# Reading an antibody interface with a HicB-like antitoxin

Target, a bacterial HicB-like antitoxin domain-containing protein: MIDLPYSLVIEATEDPTFFGFYSPELEGFTGVGHSVEDCLYQARWGMREHVELLRGRSLPVPPESPDPVVTLRNESRPSVA

Starting antibody Fv: VH: QVQLQESGPGLVKPSETLSLTCTVSGFLDSENGYHWVRQAPGKGLEWLGVITVTGSTRYNTPFTSRLTISVDTSKNQFSLKLSSVTAADTAVYYCARDEDQILVHWGQGTLVTVSS VL: EIVLTQSPDFQSVTPKEKVTITCRASQSIGTYLHWYQQKPDQSPKLLIKHASTLQSGIPSRFSGSGSGTDFTLTINSLEAEDAATYYCQQSYLLPPTFGQGTKLEIK

Co-folded model of the target and the binder:
């Protein structure tokens, strides 16, 4: 059971111990973790932290997702070195 | 049932580093956080920080400059180091494991006294 | 950080009576409020999670209610072994914080 108020995208990097994450429904929410499970753990607190940041600034809070999805994918390649 | 046990010196001199280890029965679960909480004598509970199996940490703000939490998965242990201690750091220190970020499993606690 | 204020700080109670303890949060925390029992020289023991869900193995005389900022722990027929200090704790935001505690004694 996915226990998140919003959908989460987890991006794998070339470093197998480094992941980024964000939510397509929660603009400005980002974070990093060292595994998929770590990203999920942090996102549970992180999404609420971000919602409270929006409320504190009187910014719109998106409605919670009725069916949140967690997506794991490779990060977009920023450039060919 | 998971069991947690704190260990380490019960007496630490001022300005030195307090060092504790929590041993967890079985294995360290990758889905859960491992926490340190303390309680000064006659006082309430104070959360110190959390670590995940892969070593990601979050610390309570007053402790960010002095606190290090680490994990050793090969020994099923996580540890606390608190530097530059004073008498204000005298407390019972508990380790705990969460379920869904709720502190469900607690060690028995160990008293650490900071005194010359 | 979110401050939790419990009431009362202390209560002396007759066995078999109903006990009510309150916890107020400094901001809305939904149902991310949990209750612990701590007996002398023991670690805290989880009683109620998410405001109203009884933890496995906890007697049914314990119940919880509330959401948002106002929460209540109820012991419906106090037993002698319930003499302890009770804490509320929030897991809505970091850092998790605890109320100051409510000590129950048996008359």
């Amino acid at each position: 059971m996915i226990d998140l108020p919003y959908s989460l995208v987890i991006e794998a990097t070339e470093d197998p111990t480094f992941f980024g994450f964000y939510s397509p429904e929660l603009e400005g929410f980002t974070g990093v973790g060292h595994s998929v499970e770590d990203c999920l753990y942090q996102a549970r607190w992180g999404m609420r932290e971000h919602v409270e940041l929006l409320r504190g600034r009187s910014l719109p809070v998106p409605p919670e997702s009725p069916d949140p999805v967690v997506t794991l994918r490779n990060e977009s390649r920023p450039s060919v070195a | 049932q998971v069991q947690l046990q704190e260990s380490g010196p019960g007496l630490v001199k001022p300005s030195e580093t307090l060092s504790l280890t929590c041993t967890v029965s079985g294995f360290l679960d990758s889905e859960n956080g491992y926490h340190w909480v303390r309680q000064a004598p006659g006082k309430g509970l104070e959360w110190l920080g959390v670590i995940t199996v892969t070593g990601s940490t979050r610390y309570n703000t007053p402790f960010t400059s002095r606190l290090t939490i680490s994990v050793d998965t090969s020994k099923n242990q996580f540890s606390l180091k608190l530097s530059s201690v004073t008498a204000a750091d005298t407390a019972v220190y508990y380790c705990a494991r969460d379920e869904d970020q709720i502190l469900v499993h607690w060690g028995q606690g160990t008293l650490v006294t900071v005194s010359s | 950080e979110i401050v939790l204020t419990q009431s009362p700080d202390f209560q002396s109670v007759t066995p078999k009576e109903k006990v009510t303890i309150t916890c107020r949060a400094s901001q809305s925390i939904g149902t991310y409020l949990h209750w612990y029992q701590q007996k002398p020289d023991q670690s805290p023991k989880l009683l109620i999670k998410h405001a109203s869900t009884l933890q496995s193995g906890i007697p049914s005389r314990f119940s919880g209610s509330g959401s948002g900022t106002d929460f209540t722990l109820t012991i419906n027929s106090l037993e002698a072994e319930d003499a302890a200090t009770y804490y509320c704790q929030q897991s809505y935001l970091l850092p998790p914080t605890f109320g100051q505690g409510t000590k129950l004694e048996i008359k």

The site was mostly helical, with acidic E37, D38, E49 and E52, aromatic Y41 and W45, and basic R44 and R48. H34 lay in an adjoining loop. Binder residues are labelled VH or VL, and numbering is sequential along each chain.

Everything said here about structures and binding outcomes was predicted by computation, not measured. Each trial mutated the baseline, the best design so far, and was compared with it.

## 1. VH T54A and VL S91N

Together, VH T54A in CDR-H2 and VL S91N in CDR-L3 had a strongly positive predicted effect. The alanine kept threonine's contact with target H34 and also reached D38. VL N91 retained a backbone hydrogen bond to target R48 and added another to W45. A closer fit may explain the gain, though neither mutation was tested alone. Both were carried forward.

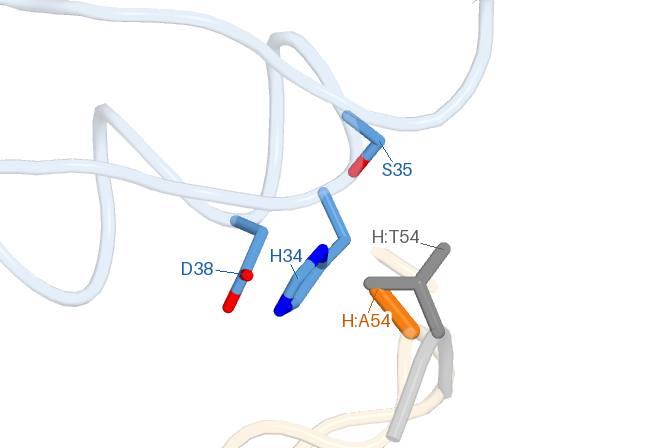
VH T54A beside target H34, S35 and D38, with the old side chain gray, the new one orange and target residues blue. Throughout, dashed lines are the polar contacts of just the one model drawn; the discussion ignores those that don't recur across predictions.

## 2. VH S30T and VH D100S

The predicted effect of VH S30T in CDR-H1 with VH D100S in CDR-H3 was strongly negative. VH S30 had rested against target E37, and VH D100 had formed a salt bridge with target R44. The variant could not be placed reliably, so the lost charge pairing is only a plausible cause.

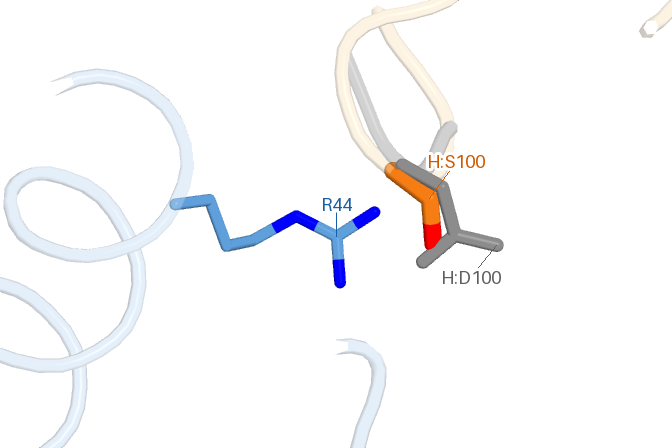
VH D100S near target R44, with the variant laid onto the baseline pose.

## 3. VL L94F

VL L94F, in CDR-L3, had a strongly negative predicted effect. Both leucine and phenylalanine lay against target W45, so the contacts did not explain the drop. The larger, rigid ring may have fitted less comfortably beside the tryptophan.

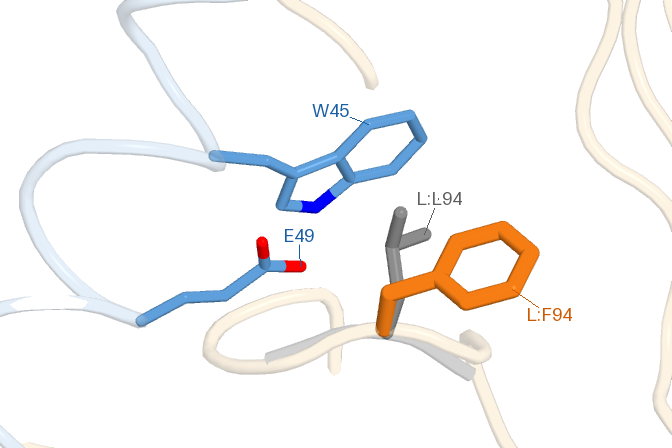
VL L94F beside target W45 and E49.

## 4. VH G33D and VL Y32M

For VH G33D in CDR-H1 with VL Y32M in CDR-L1, the predicted effect was negative. The tyrosine had offered target R48 both packing and a hydrogen bond, whereas methionine only grazed it. VH position 33 stayed marginal to target Y41, but nearby VH contacts shifted toward target Q42, and VH T52 lost its hydrogen bond to target D38. Either mutation could have contributed.

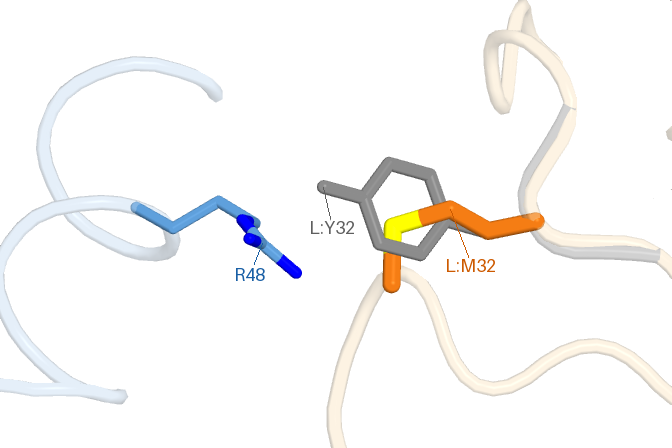
VL Y32M near target R48, with the old binder laid onto the new pose.

## 5. VH Q101G and VL N91S

Combining VH Q101G in CDR-H3 with VL N91S gave a strongly negative predicted effect. The glutamine had hydrogen-bonded to the target's Y41 backbone and nestled among Y41, R44 and W45. Glycine, lacking a side chain, hardly reached W45. The restored VL serine lost the backbone hydrogen bonds to target W45 and R48, so both changes thinned the centre of the interface.

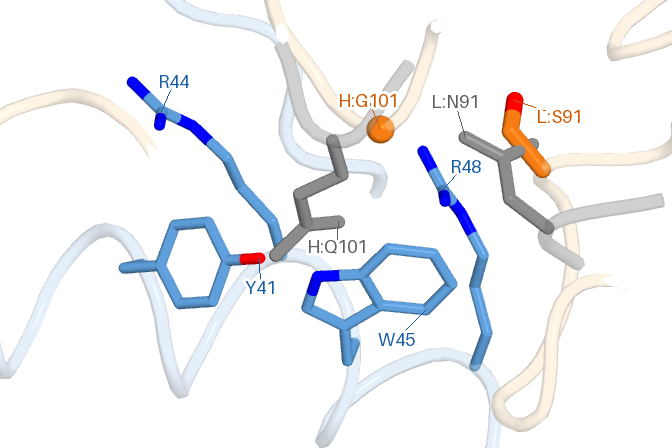
VH Q101G and VL N91S with target Y41, R44, W45 and R48.

## 6. VH D98Y

In CDR-H3, VH D98Y produced a large negative predicted effect. The aspartate had lain against target Y41 and hydrogen-bonded to it. No dependable pose emerged for the variant. Tyrosine may have been too bulky to replace a short hydrogen-bond acceptor.

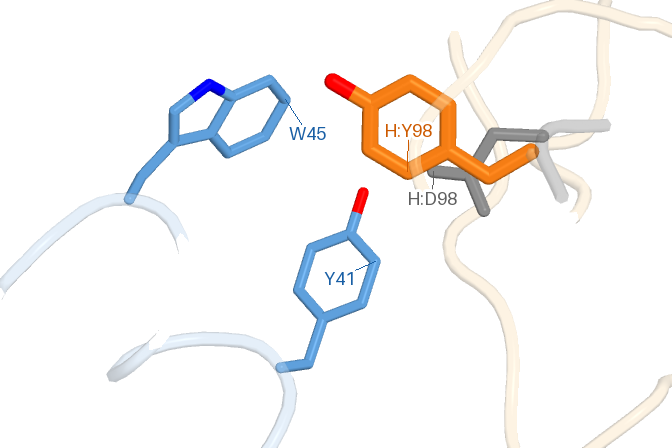
VH D98Y near target Y41 and W45, overlaid on the baseline pose.

## 7. VH Q101W and VL N91H

VH Q101W was paired with VL N91H, and the predicted effect was strongly negative. Both original residues had contacted target W45, within the stretch from Y41 to R48. Replacing their amides with rings may have crowded this region, but the modelled complex was too uncertain to tell.

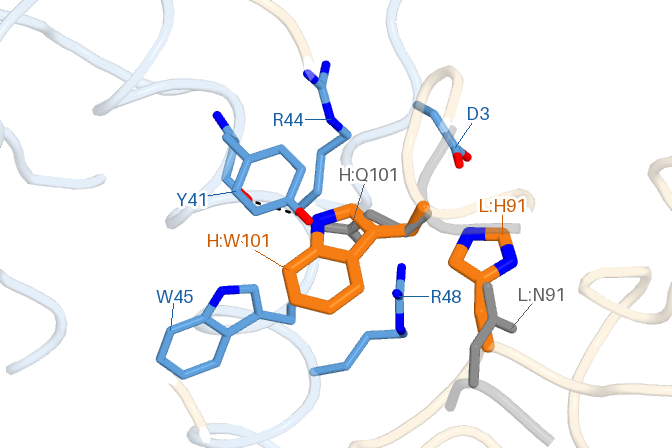
VH Q101W and VL N91H with target D3, Y41, R44, W45 and R48.

## 8. VH S56R and VH Q101E

A strongly negative predicted effect followed VH S56R in CDR-H2 with VH Q101E. The serine had hydrogen-bonded to target D38, and the glutamine to the target's Y41 backbone. Although the new charges looked complementary to target D38 and R44, the variant had no trustworthy pose from which to read contacts.

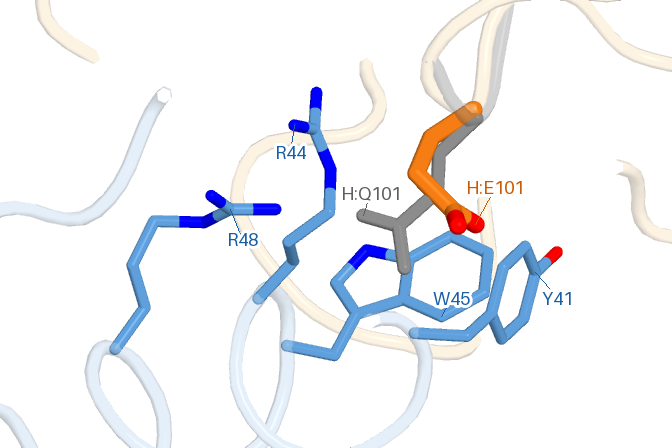
VH Q101E overlaid on the baseline pose, with target Y41, R44, W45 and R48.

## 9. VH T52R

The predicted effect of VH T52R, in CDR-H2, was strongly negative. Threonine had hydrogen-bonded to target D38 and leaned on Y41. Arginine still met Y41, formed a salt bridge with D38 and bonded to the E37 backbone. However, VH S30, A54 and D100 lost packing against target E37, D38 and R44, respectively. The long side chain seemingly gained its contacts at the expense of the surrounding fit.

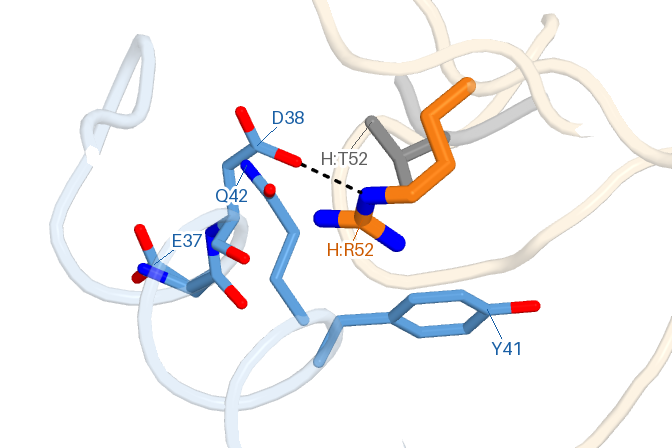
VH T52R among target E37, D38, Y41 and Q42.

## 10. VH R58K and VH Q101E

With VH R58K in CDR-H2 and VH Q101E, the predicted effect was strongly negative. Lysine did not maintain arginine's salt bridge to target E49. The new glutamate paired with target R44 and R48 but lost the hydrogen bond to the Y41 backbone. The pose shifted, and VL Y32 lost its hydrogen bond to target R48.

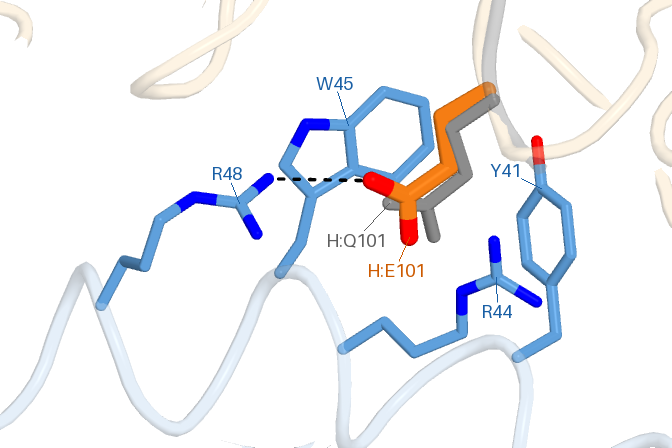
VH Q101E beside target Y41, R44, W45 and R48.

## 11. VH N32D

VH N32D, in CDR-H1, had a positive predicted effect. Both residues only brushed target Y41, so direct contacts offered no explanation. The added charge may have acted at a distance or influenced the loop's shape. This mutation joined the baseline.

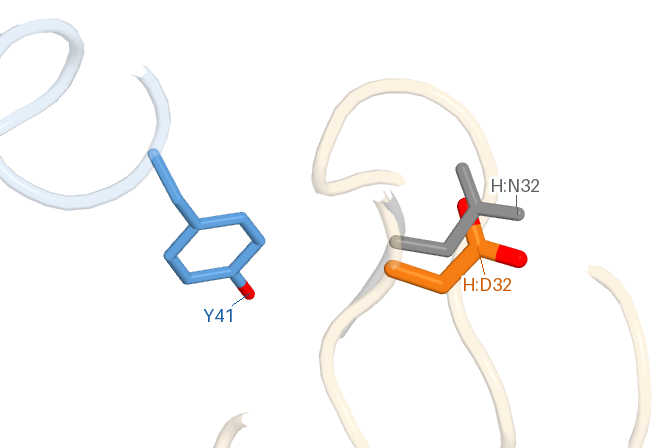
VH N32D near target Y41.

## 12. VH H35I and VH D98M

VH H35I in CDR-H1 and VH D98M together had a large negative predicted effect. The histidine had sat at the fringe of target Y41 and W45, while the aspartate hydrogen-bonded to Y41. The variant could not be positioned with confidence. Its hydrophobic side chains may have deprived target Y41 of a suitable polar environment.

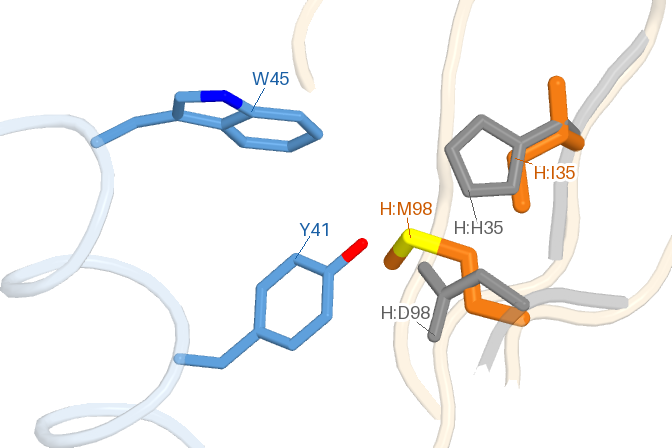
VH H35I and VH D98M near target Y41 and W45, overlaid on the baseline pose.

## 13. VH T52L and VL Y32A

The predicted effect was negative for VH T52L with VL Y32A. Leucine lay against target D38 and Y41 but had no hydroxyl to hydrogen-bond to D38. Alanine lost the tyrosine's hold on target R48. Each mutation removed a polar interaction, and their costs could not be separated.

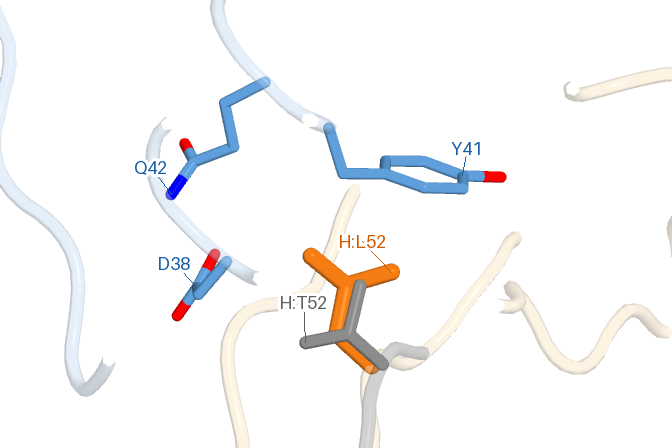
VH T52L beside target D38, Y41 and Q42.

## 14. VL N91K

For VL N91K, the predicted effect was strongly negative. Asparagine had made backbone hydrogen bonds to target W45 and R48, whereas the lysine variant yielded no reliable arrangement. A long, positive side chain was perhaps hard to accommodate so near target R48.

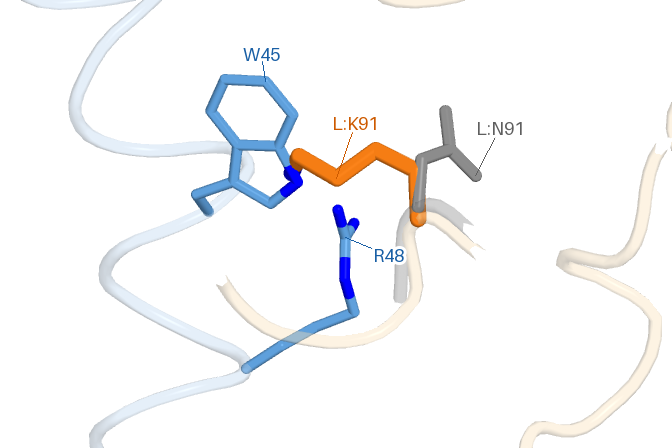
VL N91K near target W45 and R48, overlaid on the baseline pose.

## 15. VH R58N and VL Y92D

VH R58N with VL Y92D in CDR-L3 had a roughly neutral predicted effect. VH position 58 traded its salt bridge with target E49 for a hydrogen bond to Q42. VL D92 gave up tyrosine's contacts with target E52 but formed a salt bridge with R48, and VL L94 gained a backbone hydrogen bond to target E49. Gains and losses apparently balanced, and the baseline was kept.

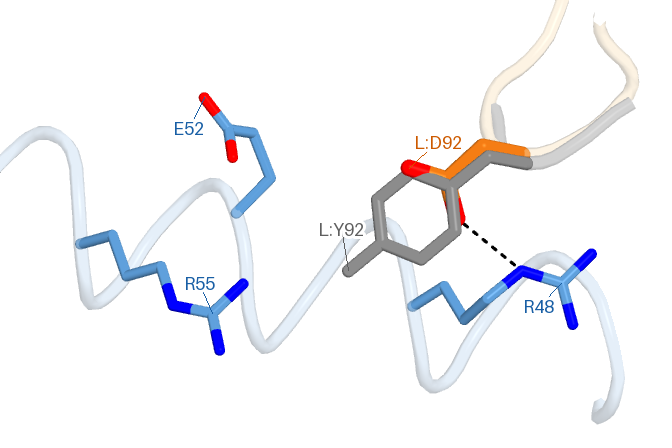
VL Y92D with target R48, E52 and R55.

## 16. VL Y92W and VL L93Y

The adjacent CDR-L3 mutations VL Y92W and VL L93Y had a strongly negative predicted effect. Tryptophan stayed against target R48 but lost E52. VL L93 had spanned target R48, E49 and E52, whereas its replacement engaged only E52. VL Y32 also lost its hydrogen bond to target R48, suggesting that the bulkier pair disturbed the fit around that arginine.

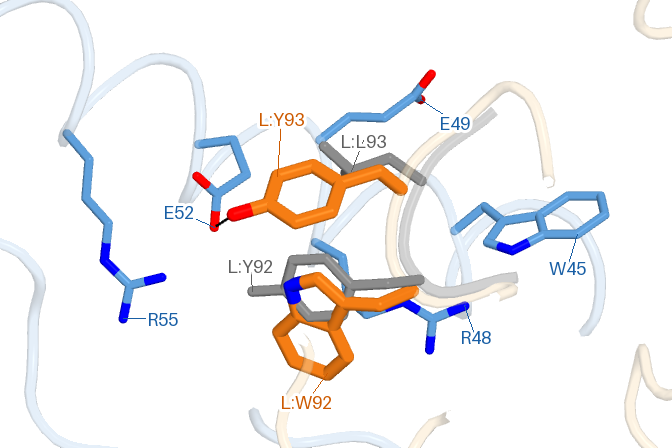
VL Y92W and VL L93Y with target W45, R48, E49, E52 and R55.

## 17. VH Q101E

On its own, VH Q101E had a strongly negative predicted effect. Glutamate preserved the packing and gained salt bridges to target R44 and R48, plus a hydrogen bond to W45. Yet the bond to the target's Y41 backbone disappeared, as did hydrogen bonds from VL Y32 to target R48 and VL N91 to target W45. Glutamine's amide can donate to a backbone carbonyl, which a carboxylate cannot, and that ability may have mattered more than charge pairing.

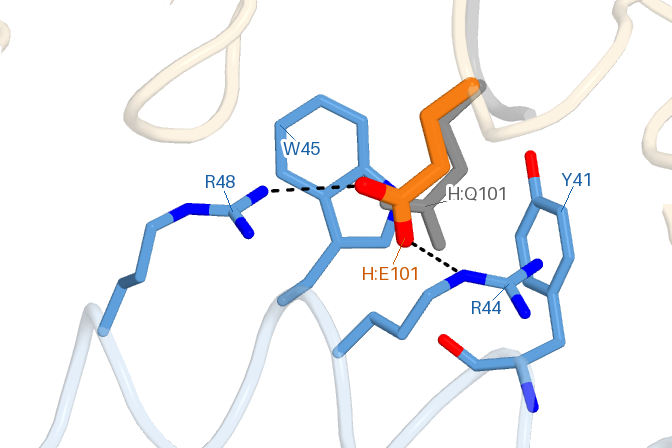
VH Q101E among target Y41, R44, W45 and R48.

## 18. VL Y92P and VL L94V

The predicted effect of VL Y92P with VL L94V was about neutral. Proline still contacted target R48 and E52, losing tyrosine's hydrogen bonds to them but making a backbone bond to W45. Valine remained against target W45 and added packing and a backbone hydrogen bond with E49. Several other VL contacts with target R48 were lost, possibly offsetting these gains. Neither mutation was retained.

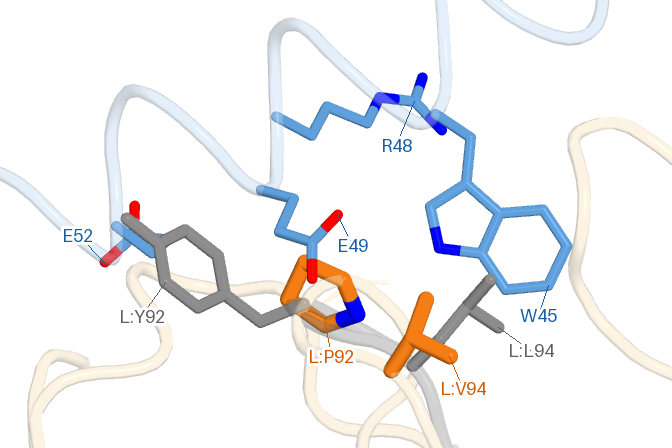
VL Y92P and VL L94V near target W45, R48, E49 and E52, with the old binder laid onto the new pose.

## What this target wants from a binder

The best design came from trial 11 and carried VH N32D, VH T54A and VL S91N. Relative to the start, their combined predicted effect was strongly positive, and the interface was modelled with confidence.

Final sequence: VH: QVQLQESGPGLVKPSETLSLTCTVSGFLDSEDGYHWVRQAPGKGLEWLGVITVAGSTRYNTPFTSRLTISVDTSKNQFSLKLSSVTAADTAVYYCARDEDQILVHWGQGTLVTVSS VL: EIVLTQSPDFQSVTPKEKVTITCRASQSIGTYLHWYQQKPDQSPKLLIKHASTLQSGIPSRFSGSGSGTDFTLTINSLEAEDAATYYCQQNYLLPPTFGQGTKLEIK

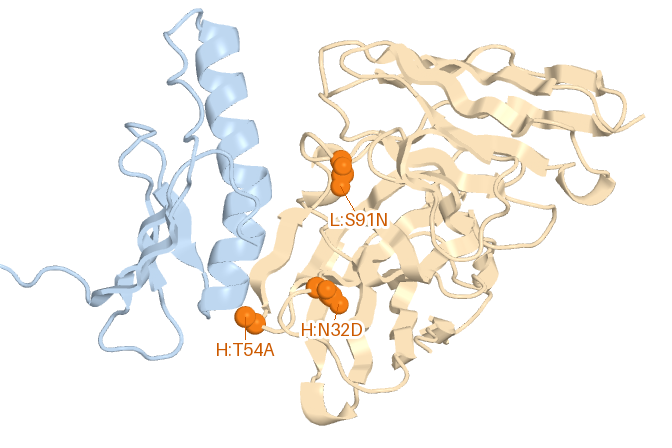
The final complex, with the target pale blue, the binder pale orange, and the VH N32D, VH T54A and VL S91N side chains as orange spheres.

At the centre, the predictions favor precise polar partners for target Y41: a short acid at VH 98 and a neutral glutamine at VH 101. Around target W45 and R48, they favor asparagine at VL 91, tyrosine at VL 32 and aliphatic side chains at VL 93 and 94. Small residues at VH 52, 54 and 56 suited target D38, and aspartate at VH 100 suited target R44. Several of these preferences rest only on paired mutations. Aspartate at VH 32 helped by itself, despite scant contact, while VH 58 and VL 92 tolerated change in some combinations.

The predictions argue against extra bulk at VH 52, VH 98, VL 91 and VL 94, and against glutamate at VH 101. On this surface, they favor preserving the surrounding packing and hydrogen bonds over adding a salt bridge that disrupts them.